Biochemist: The target is bacterial acetoacetate decarboxylase: MSTYVKAHGNNIPIQAPLIPDPFVPYTCKGYRSVFALCEADEAIIRKYLEPTPFEYMVNQFIVSVSDFSNCDKVAFMDCAIVIPVKHKDRYGGYYLFEYENDDSAIAAGRDLWGYPKKYADINLREEDGKVRGQAVRKGKVIAQIECDLTQTIPNLVQPQTYPHLNLHVVPRPDGKGIASMKIISRDTSPDFQLLSEKLGKTTVHLQGLPTDPLDELQPVKVLGGGMIVGDFYATEENGWGQVIETLI

The starting minibinder is: MTEEDKKVIKEVRKAAKKAIKAGKHTPKGRRILDALYVKLYEYFKKKGKLDTFYEQVPKVFKD

Backbone model:
């Protein structure tokens, strides 16, 4: 039997936790996302996978700007770059870069599930069938997606990026490397309620900072993009993550 | 597009159609379709014909 301090939650500060506990379930009605399927330089994709256990599959990534501001637990905006990967017999999506505009959402994604969240100001604007998603970090526009829904495109078939296959990493407090590294699988897609998906001619601009080299992923080609509208549910059944492997 | 290309497309389409009919959103269906997508991608990438891949993939994975 163990004895512990009576805490108000499972994360710091334990007397006033940053992450709502429990964080799941939560609901974001009216979720909106602008996205683009892009082709990148193969050498860059392989470079980013080299320090991971994940297998290279394709020279593609999906960049998105998503509006979770109507989430009942924590309101936030998201910008993500995800690549399809394989690990053993599992296909999924690996987040190369991700940004959000809320400290609770960033902490939750990192601490619970290993999402690589950093801070950015993020906006999603729609006007006259044109959609612009933008992430601004340290005063610089690091990602911009522009989709013209009045210039429709034919069907766009994308590689699957669910489940998410994340690396949850905790550094050693003495600065001598990694204390733990785990692969976490998370898949909210069964509960997503799609209301609309519209495709359009899309452009992508990625720009780098010293610690955020998104310019290396500047697309060789933008294969297409669009806008998704729906209701997002992180349910008790599917909204949590699962540790599928401990690497350290 | 060569005769070999057409044969590979036909084989992948046949398998994709079967997997879609059996349940494209099930875990098993998703694994099969992902594997087929990557197989077709690798085939055309190896031949330097990714433009052909992108043109064909909507037809191959059609419901």
């Amino acid at each position: 039997m163990s004895t512990y301090v009576k805490a108000h939650g499972n994360n710091i500060p334990i007397q006033a936790p940053l992450i709502p506990d429990p964080f799941v379930p939560y609901t974001c009605k009216g979720y909106r996302s602008v996205f683009a399927l892009c082709e990148a330089d193969e050498a860059i994709i392989r470079k980013y996978l080299e320090p991971t256990p994940f297998e290279y599959m394709v020279n593609q990534f999906i960049v998105s700007v998503s509006d979770f501001s109507n989430c009942d637990k924590v309101a936030f905006m998201d910008c993500a770059i995800v690549i399809p990967v394989k690990h053993k017999d599992r296909y999924g999506g690996y987040y190369l870069f991700e940004y959000e505009n809320d400290d609770s959402a960033i902490a939750a994604g990192r601490d619970l599930w290993g999402y690589p969240k950093k801070y950015a100001d993020i906006n999603l604007r729609e006007e006259d069938g044109k959609v612009r998603g933008q992430a601004v970090r340290k005063g610089k526009v690091i990602a911009q997606i522009e989709c013209d829904l009045t210039q429709t495109i034919p069907n766009l078939v994308q590689p699957q990026t669910y489940p998410h296959l994340n690396l949850h990493v905790v550094p050693r407090p003495d600065g001598k490397g990694i204390a733990s590294m785990k692969i976490i699988s998370r898949d909210t897609s069964p509960d997503f309620q799609l209301l609309s998906e519209k495709l359009g001619k899309t452009t992508v601009h990625l720009q780098g900072l010293p610690t955020d080299p998104l310019d290396e992923l500047q697309p060789v080609k933008v294969l297409g993009g669009g806008m998704i509208v729906g209701d997002f549910y992180a349910t008790e059944e599917n909204g949590w993550g699962q540790v599928i492997e401990t690497l350290i | 597009m060569t005769e070999e290309d057409k044969k590979v497309i036909k084989e992948v389409r046949k398998a994709a159609k079967k997997a879609i009919k059996a349940g494209k959103h099930t875990p098993k269906g998703r694994r099969i379709l992902d594997a087929l997508y990557v197989k077709l991608y690798e085939y055309f990438k190896k031949k330097g014909k990714l433009d052909t891949f992108y043109e064909q993939v909507p037809k191959v994975f059609k419901d």

Structural biologist: Every structure and change in binding here comes from prediction, not measurement.

Biochemist: What does R30Y/Y37W do to the binder?

Structural biologist: It is predicted to weaken binding greatly. Originally, binder R30 forms a salt bridge with target D187, while binder Y37 hydrogen-bonds to target Q60 and lies against V157, Q158 and P159. The variant cannot be placed reliably, and neither replacement can be blamed alone. The starting design remains the incumbent.

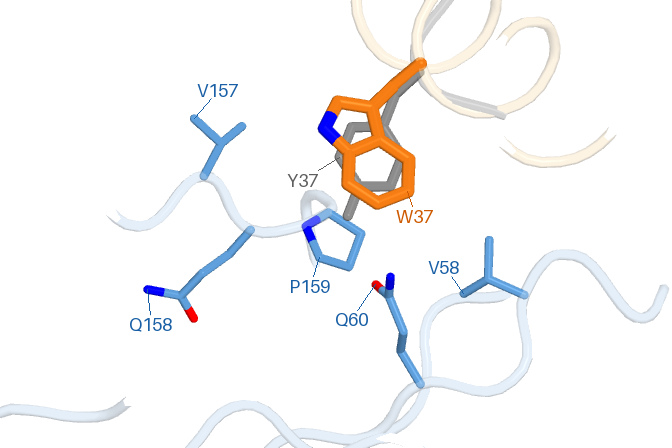
Y37W overlaid on the earlier pose near target Q60 and V157 to P159, with the old side chain gray, the new one orange and target residues blue. Throughout, dashed lines are the polar contacts of just the one model drawn; the text follows the consensus of the predictions, so the two can differ.

Biochemist: And A35G, in helix 2?

Structural biologist: It is predicted to be neutral, so the incumbent stays. Alanine rests on target Y91 and glycine only grazes it, suggesting that the methyl group contributes little.

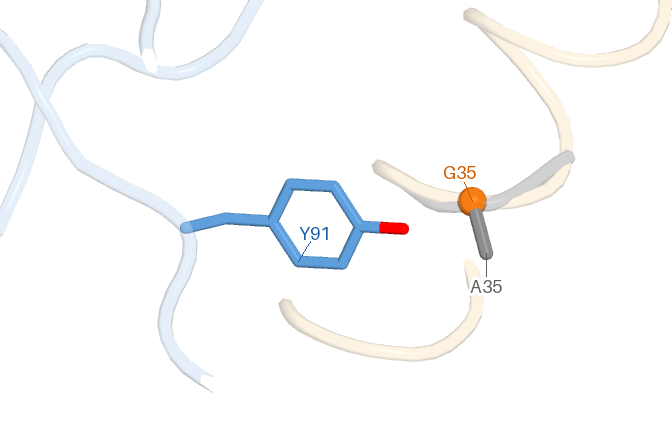
A35G beside target Y91.

Biochemist: What about A35F/L50M?

Structural biologist: Predicted affinity is lower. Despite its size, phenylalanine makes less contact with target Y91 than alanine does, and position 50 in helix 3 loses its faint contact with target E39. Binder Y54 now leans on E39, apparently without compensating.

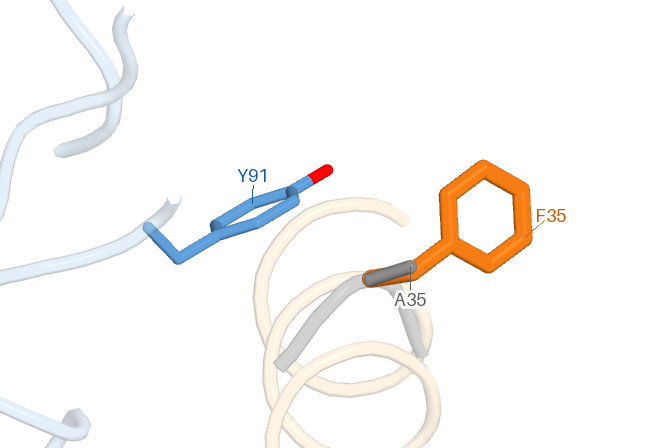
A35F beside target Y91.

Biochemist: How does K45L/V57S fare?

Structural biologist: The predicted effect is strongly negative. Leucine cannot reproduce the lysine's salt bridge to target E42 or its hydrogen bond to target Y56, and serine offers target V157 less nonpolar surface than valine. Either loss could matter, but there is no dependable pose to inspect.

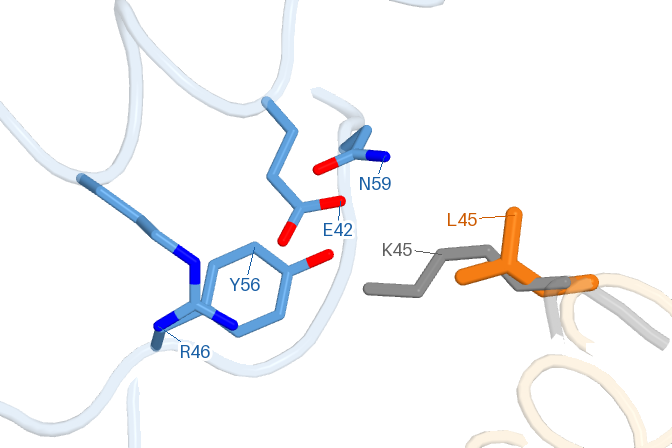
K45L near target E42, R46 and Y56.

Biochemist: What follows from E42L/F53L in the binder?

Structural biologist: It is predicted to be deleterious. Binder E42 only brushes target Y56 and M57, as binder F53 does target Q60. The variant's placement is uncertain, and such light contacts do not explain the result.

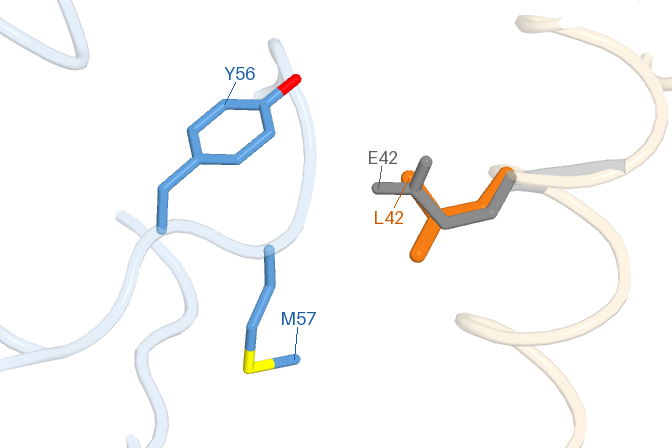
Binder E42L near target Y56 and M57.

Biochemist: And I9V/E42Q?

Structural biologist: This pair is predicted to strengthen binding greatly and becomes the incumbent. Binder Q42 hydrogen-bonds to the backbone of target M57, plausibly because an amide can donate a hydrogen bond where a carboxylate cannot. Binder Y41 gains contacts with target E39 and Q60, though hydrogen bonds from binder Y41 to target N59 and binder K45 to target Y56 are lost. Position 9, in helix 1, has no stable target contact either way, so Q42 is the likelier contributor, although it is not tested alone.

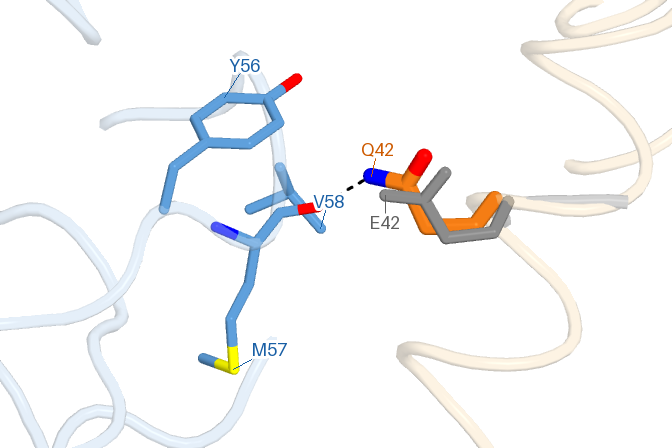
Binder E42Q near target Y56, M57 and V58.

Biochemist: From that incumbent, what does Q42R/D51K do?

Structural biologist: Predicted affinity is much lower, with no reliable pose. The amide that bonds to target M57 is gone, and the aspartate paired with target K221 becomes a lysine, which could repel it.

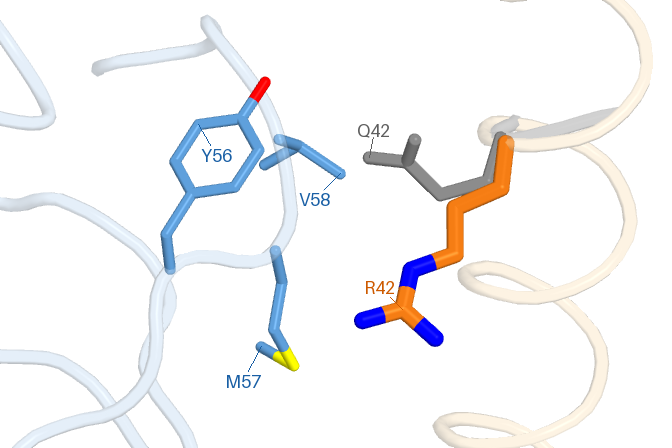
Q42R overlaid on the earlier pose near target Y56, M57 and V58.

Biochemist: What about Q42L/P58I?

Structural biologist: It is predicted to be highly deleterious. Leucine's side chain cannot hydrogen-bond to the target M57 backbone and merely skims that patch. Binder position 58 exchanges target V157 for N155, and binder Y41 stops packing against target E39. The lost hydrogen bond is a plausible cause, but P58I may share the blame.

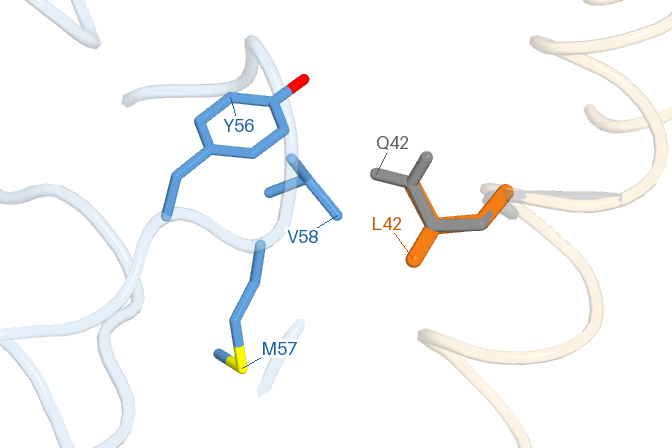
Q42L near target Y56, M57 and V58.

Biochemist: How does Y54I do?

Structural biologist: It is predicted to weaken binding sharply. This helix 3 tyrosine hydrogen-bonds to target E39 and Q60 and rests against E39 and L223. Isoleucine has neither the hydroxyl nor the ring's reach, which may be why no convincing pose emerges.

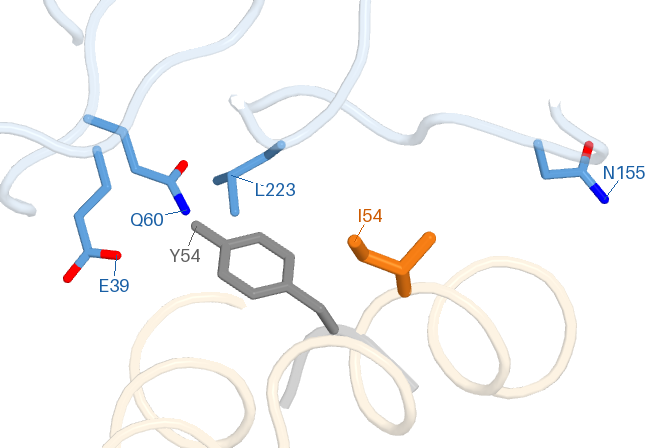
Y54I among target E39, Q60 and L223.

Biochemist: And R30Y by itself?

Structural biologist: The predicted effect is large and negative. Tyrosine lies against target Q160 but gives up arginine's salt bridge to D187 and its hydrogen bond to the Y162 backbone. Binder Y41 also loses its hold on target E39. The acidic D187 seems to call for a positive partner.

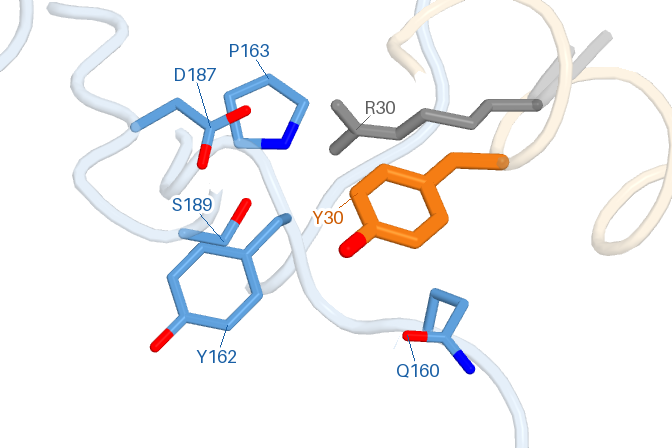
R30Y near target Q160, Y162 and D187.

Biochemist: What happens with K39F/V57T?

Structural biologist: Predicted affinity is higher, and both replacements carry forward. Binder position 39 has no lasting target contact before or after, and threonine sits against target V157 just as the similarly shaped valine does. Binder R31 gains packing with target Y91, but the contacts do not show which replacement helps.

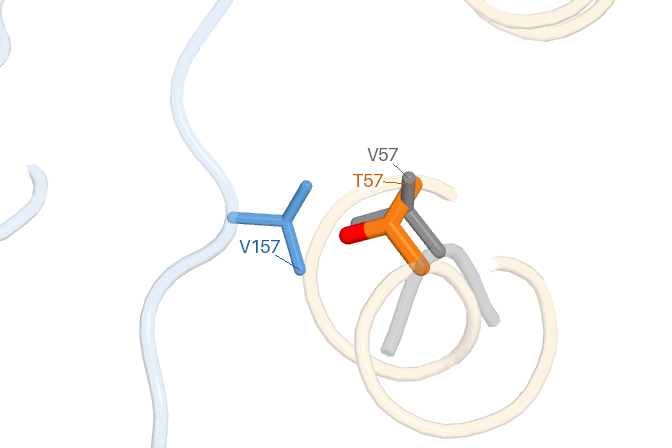
V57T beside target V157.

Biochemist: What does the round with D34Q give?

Structural biologist: It is predicted to be beneficial and joins the incumbent. Glutamine keeps the packing against target Y91 and Q160 and adds a hydrogen bond to the Q160 backbone. The backbone of binder R30 also gains a bond to Q160. A longer, uncharged polar side chain seems to fit this spot better.

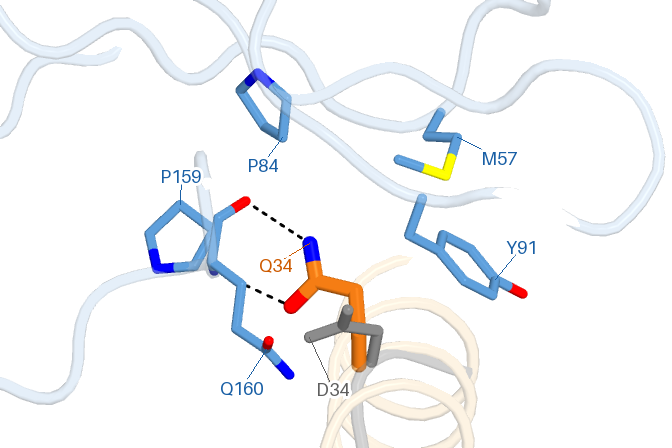
D34Q near target Y91, P159 and Q160.

Biochemist: And Y37N/T57M?

Structural biologist: That pair is predicted to weaken binding substantially. Asparagine retains the tyrosine's contacts with target V157 but not those with Q60, Q158 or P159, and methionine only grazes target N155 to V157. The binder shifts, making some new contacts while its R30 loses contacts with target Q160 and Y162.

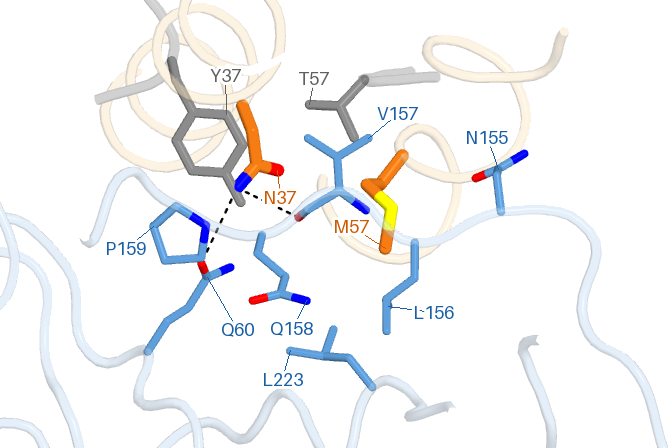
Y37N/T57M near target Q60 and N155 to P159.

Biochemist: How about Q34Y?

Structural biologist: Predicted affinity is far lower. Tyrosine reaches target P84 and bonds to the V85 backbone, but the bond to the Q160 backbone disappears. So do the binder R30 backbone's bond to Q160 and binder A35's packing on target Y91. The ring's bulk may disturb its neighbors at a cost the new contacts cannot repay.

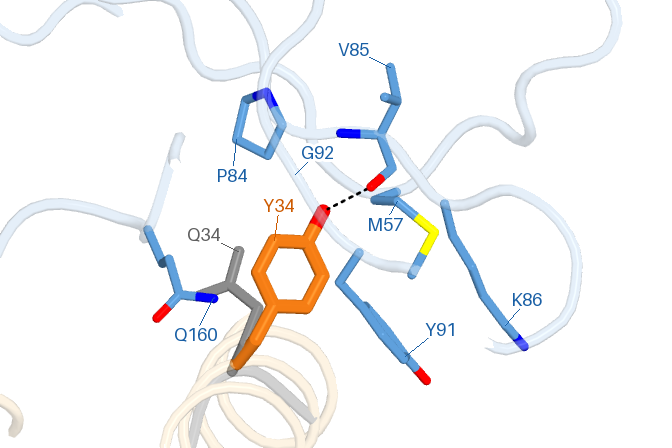
Q34Y among target P84, V85, Y91 and Q160.

Biochemist: What does Y37L do?

Structural biologist: It is predicted to be strongly deleterious. Leucine keeps only target P159, losing the hydrogen bonds to Q60 and the V157 backbone along with most of the packing. Binder R30 and Y41 lose contacts too. Hydrophobicity alone appears insufficient here.

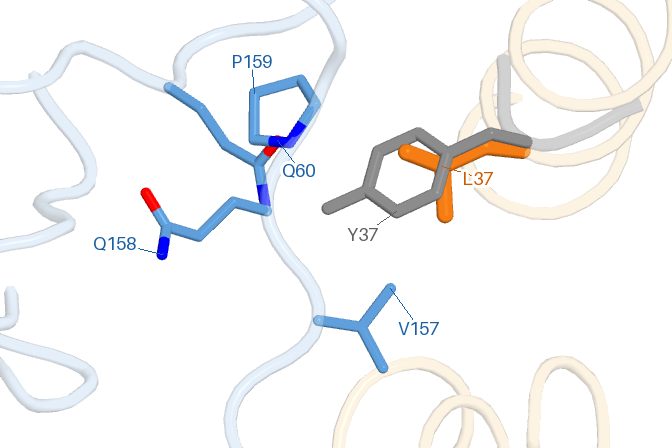
Y37L near target Q60 and V157 to P159.

Biochemist: And Q34E/F53I?

Structural biologist: The predicted effect is heavily negative. Glutamate lies against target P159 and Q160 but loses Y91 and the Q160 backbone bond, while binder position 53 loses its slight contact with target Q60. The binder moves, its R31 pairing with target D187 as its R30 loses contacts with target Q160 and Y162. That fits a preference for an amide at 34, though F53I may contribute.

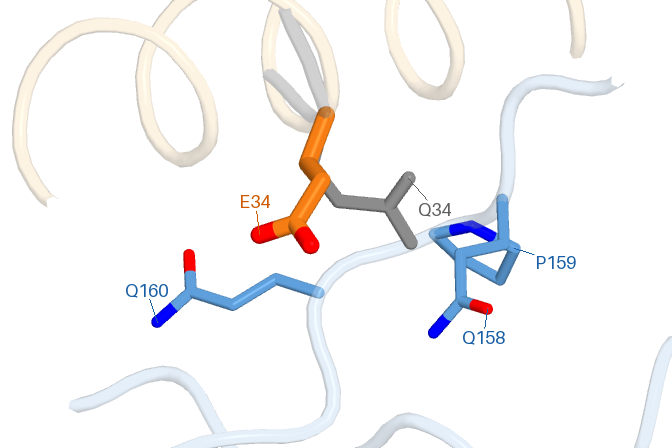
Q34E near target Q158, P159 and Q160, with the old binder overlaid on the new pose.

Biochemist: What about A35G/T57S?

Structural biologist: Predicted affinity is essentially unchanged, and the incumbent stays. The smaller residues hardly reach target Y91 and V157, respectively, so those contacts seem dispensable. Tolerance of serine here also hints that K45L is the costly half of K45L/V57S, although the backgrounds differ.

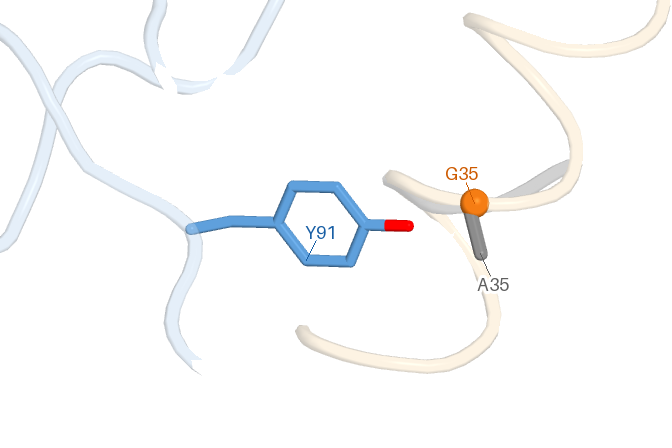
A35G beside target Y91.

Biochemist: Which design comes out best overall?

Structural biologist: The one carrying I9V/D34Q/K39F/E42Q/V57T. Its predicted affinity is far higher than the starting design's, and its interface is modelled with confidence. Its sequence is: MTEEDKKVVKEVRKAAKKAIKAGKHTPKGRRILQALYVFLYQYFKKKGKLDTFYEQTPKVFKD

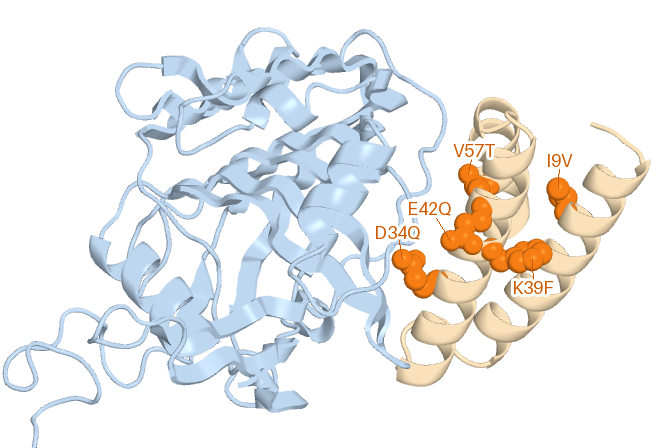
The final complex, with the target pale blue, the binder pale orange and side chains that differ from the start as orange spheres.

Biochemist: So what does this target want from a binder?

Structural biologist: The predictions favor binder tyrosines at 37, 41 and 54, combining ring packing with hydrogen bonds around target E39, Q60 and V157 to P159, though the case for Y41 rests on contacts alone. They favor glutamines at binder 34 and 42, bonding to the target backbone at Q160 and M57. Complementary charges complete the interface: binder R30, K45 and D51 pair with target D187, E42 and K221, with the clearest evidence for R30. Small residues appear sufficient at binder 35 and 57.

The predictions disfavor aliphatic substitutes for binder Y37 or Y54, and tyrosine at 30 or 34. Less certainly, since the evidence comes from paired replacements, they also disfavor glutamate at 34, a charged residue or leucine at 42, and breaking the salt bridges at 45 or 51.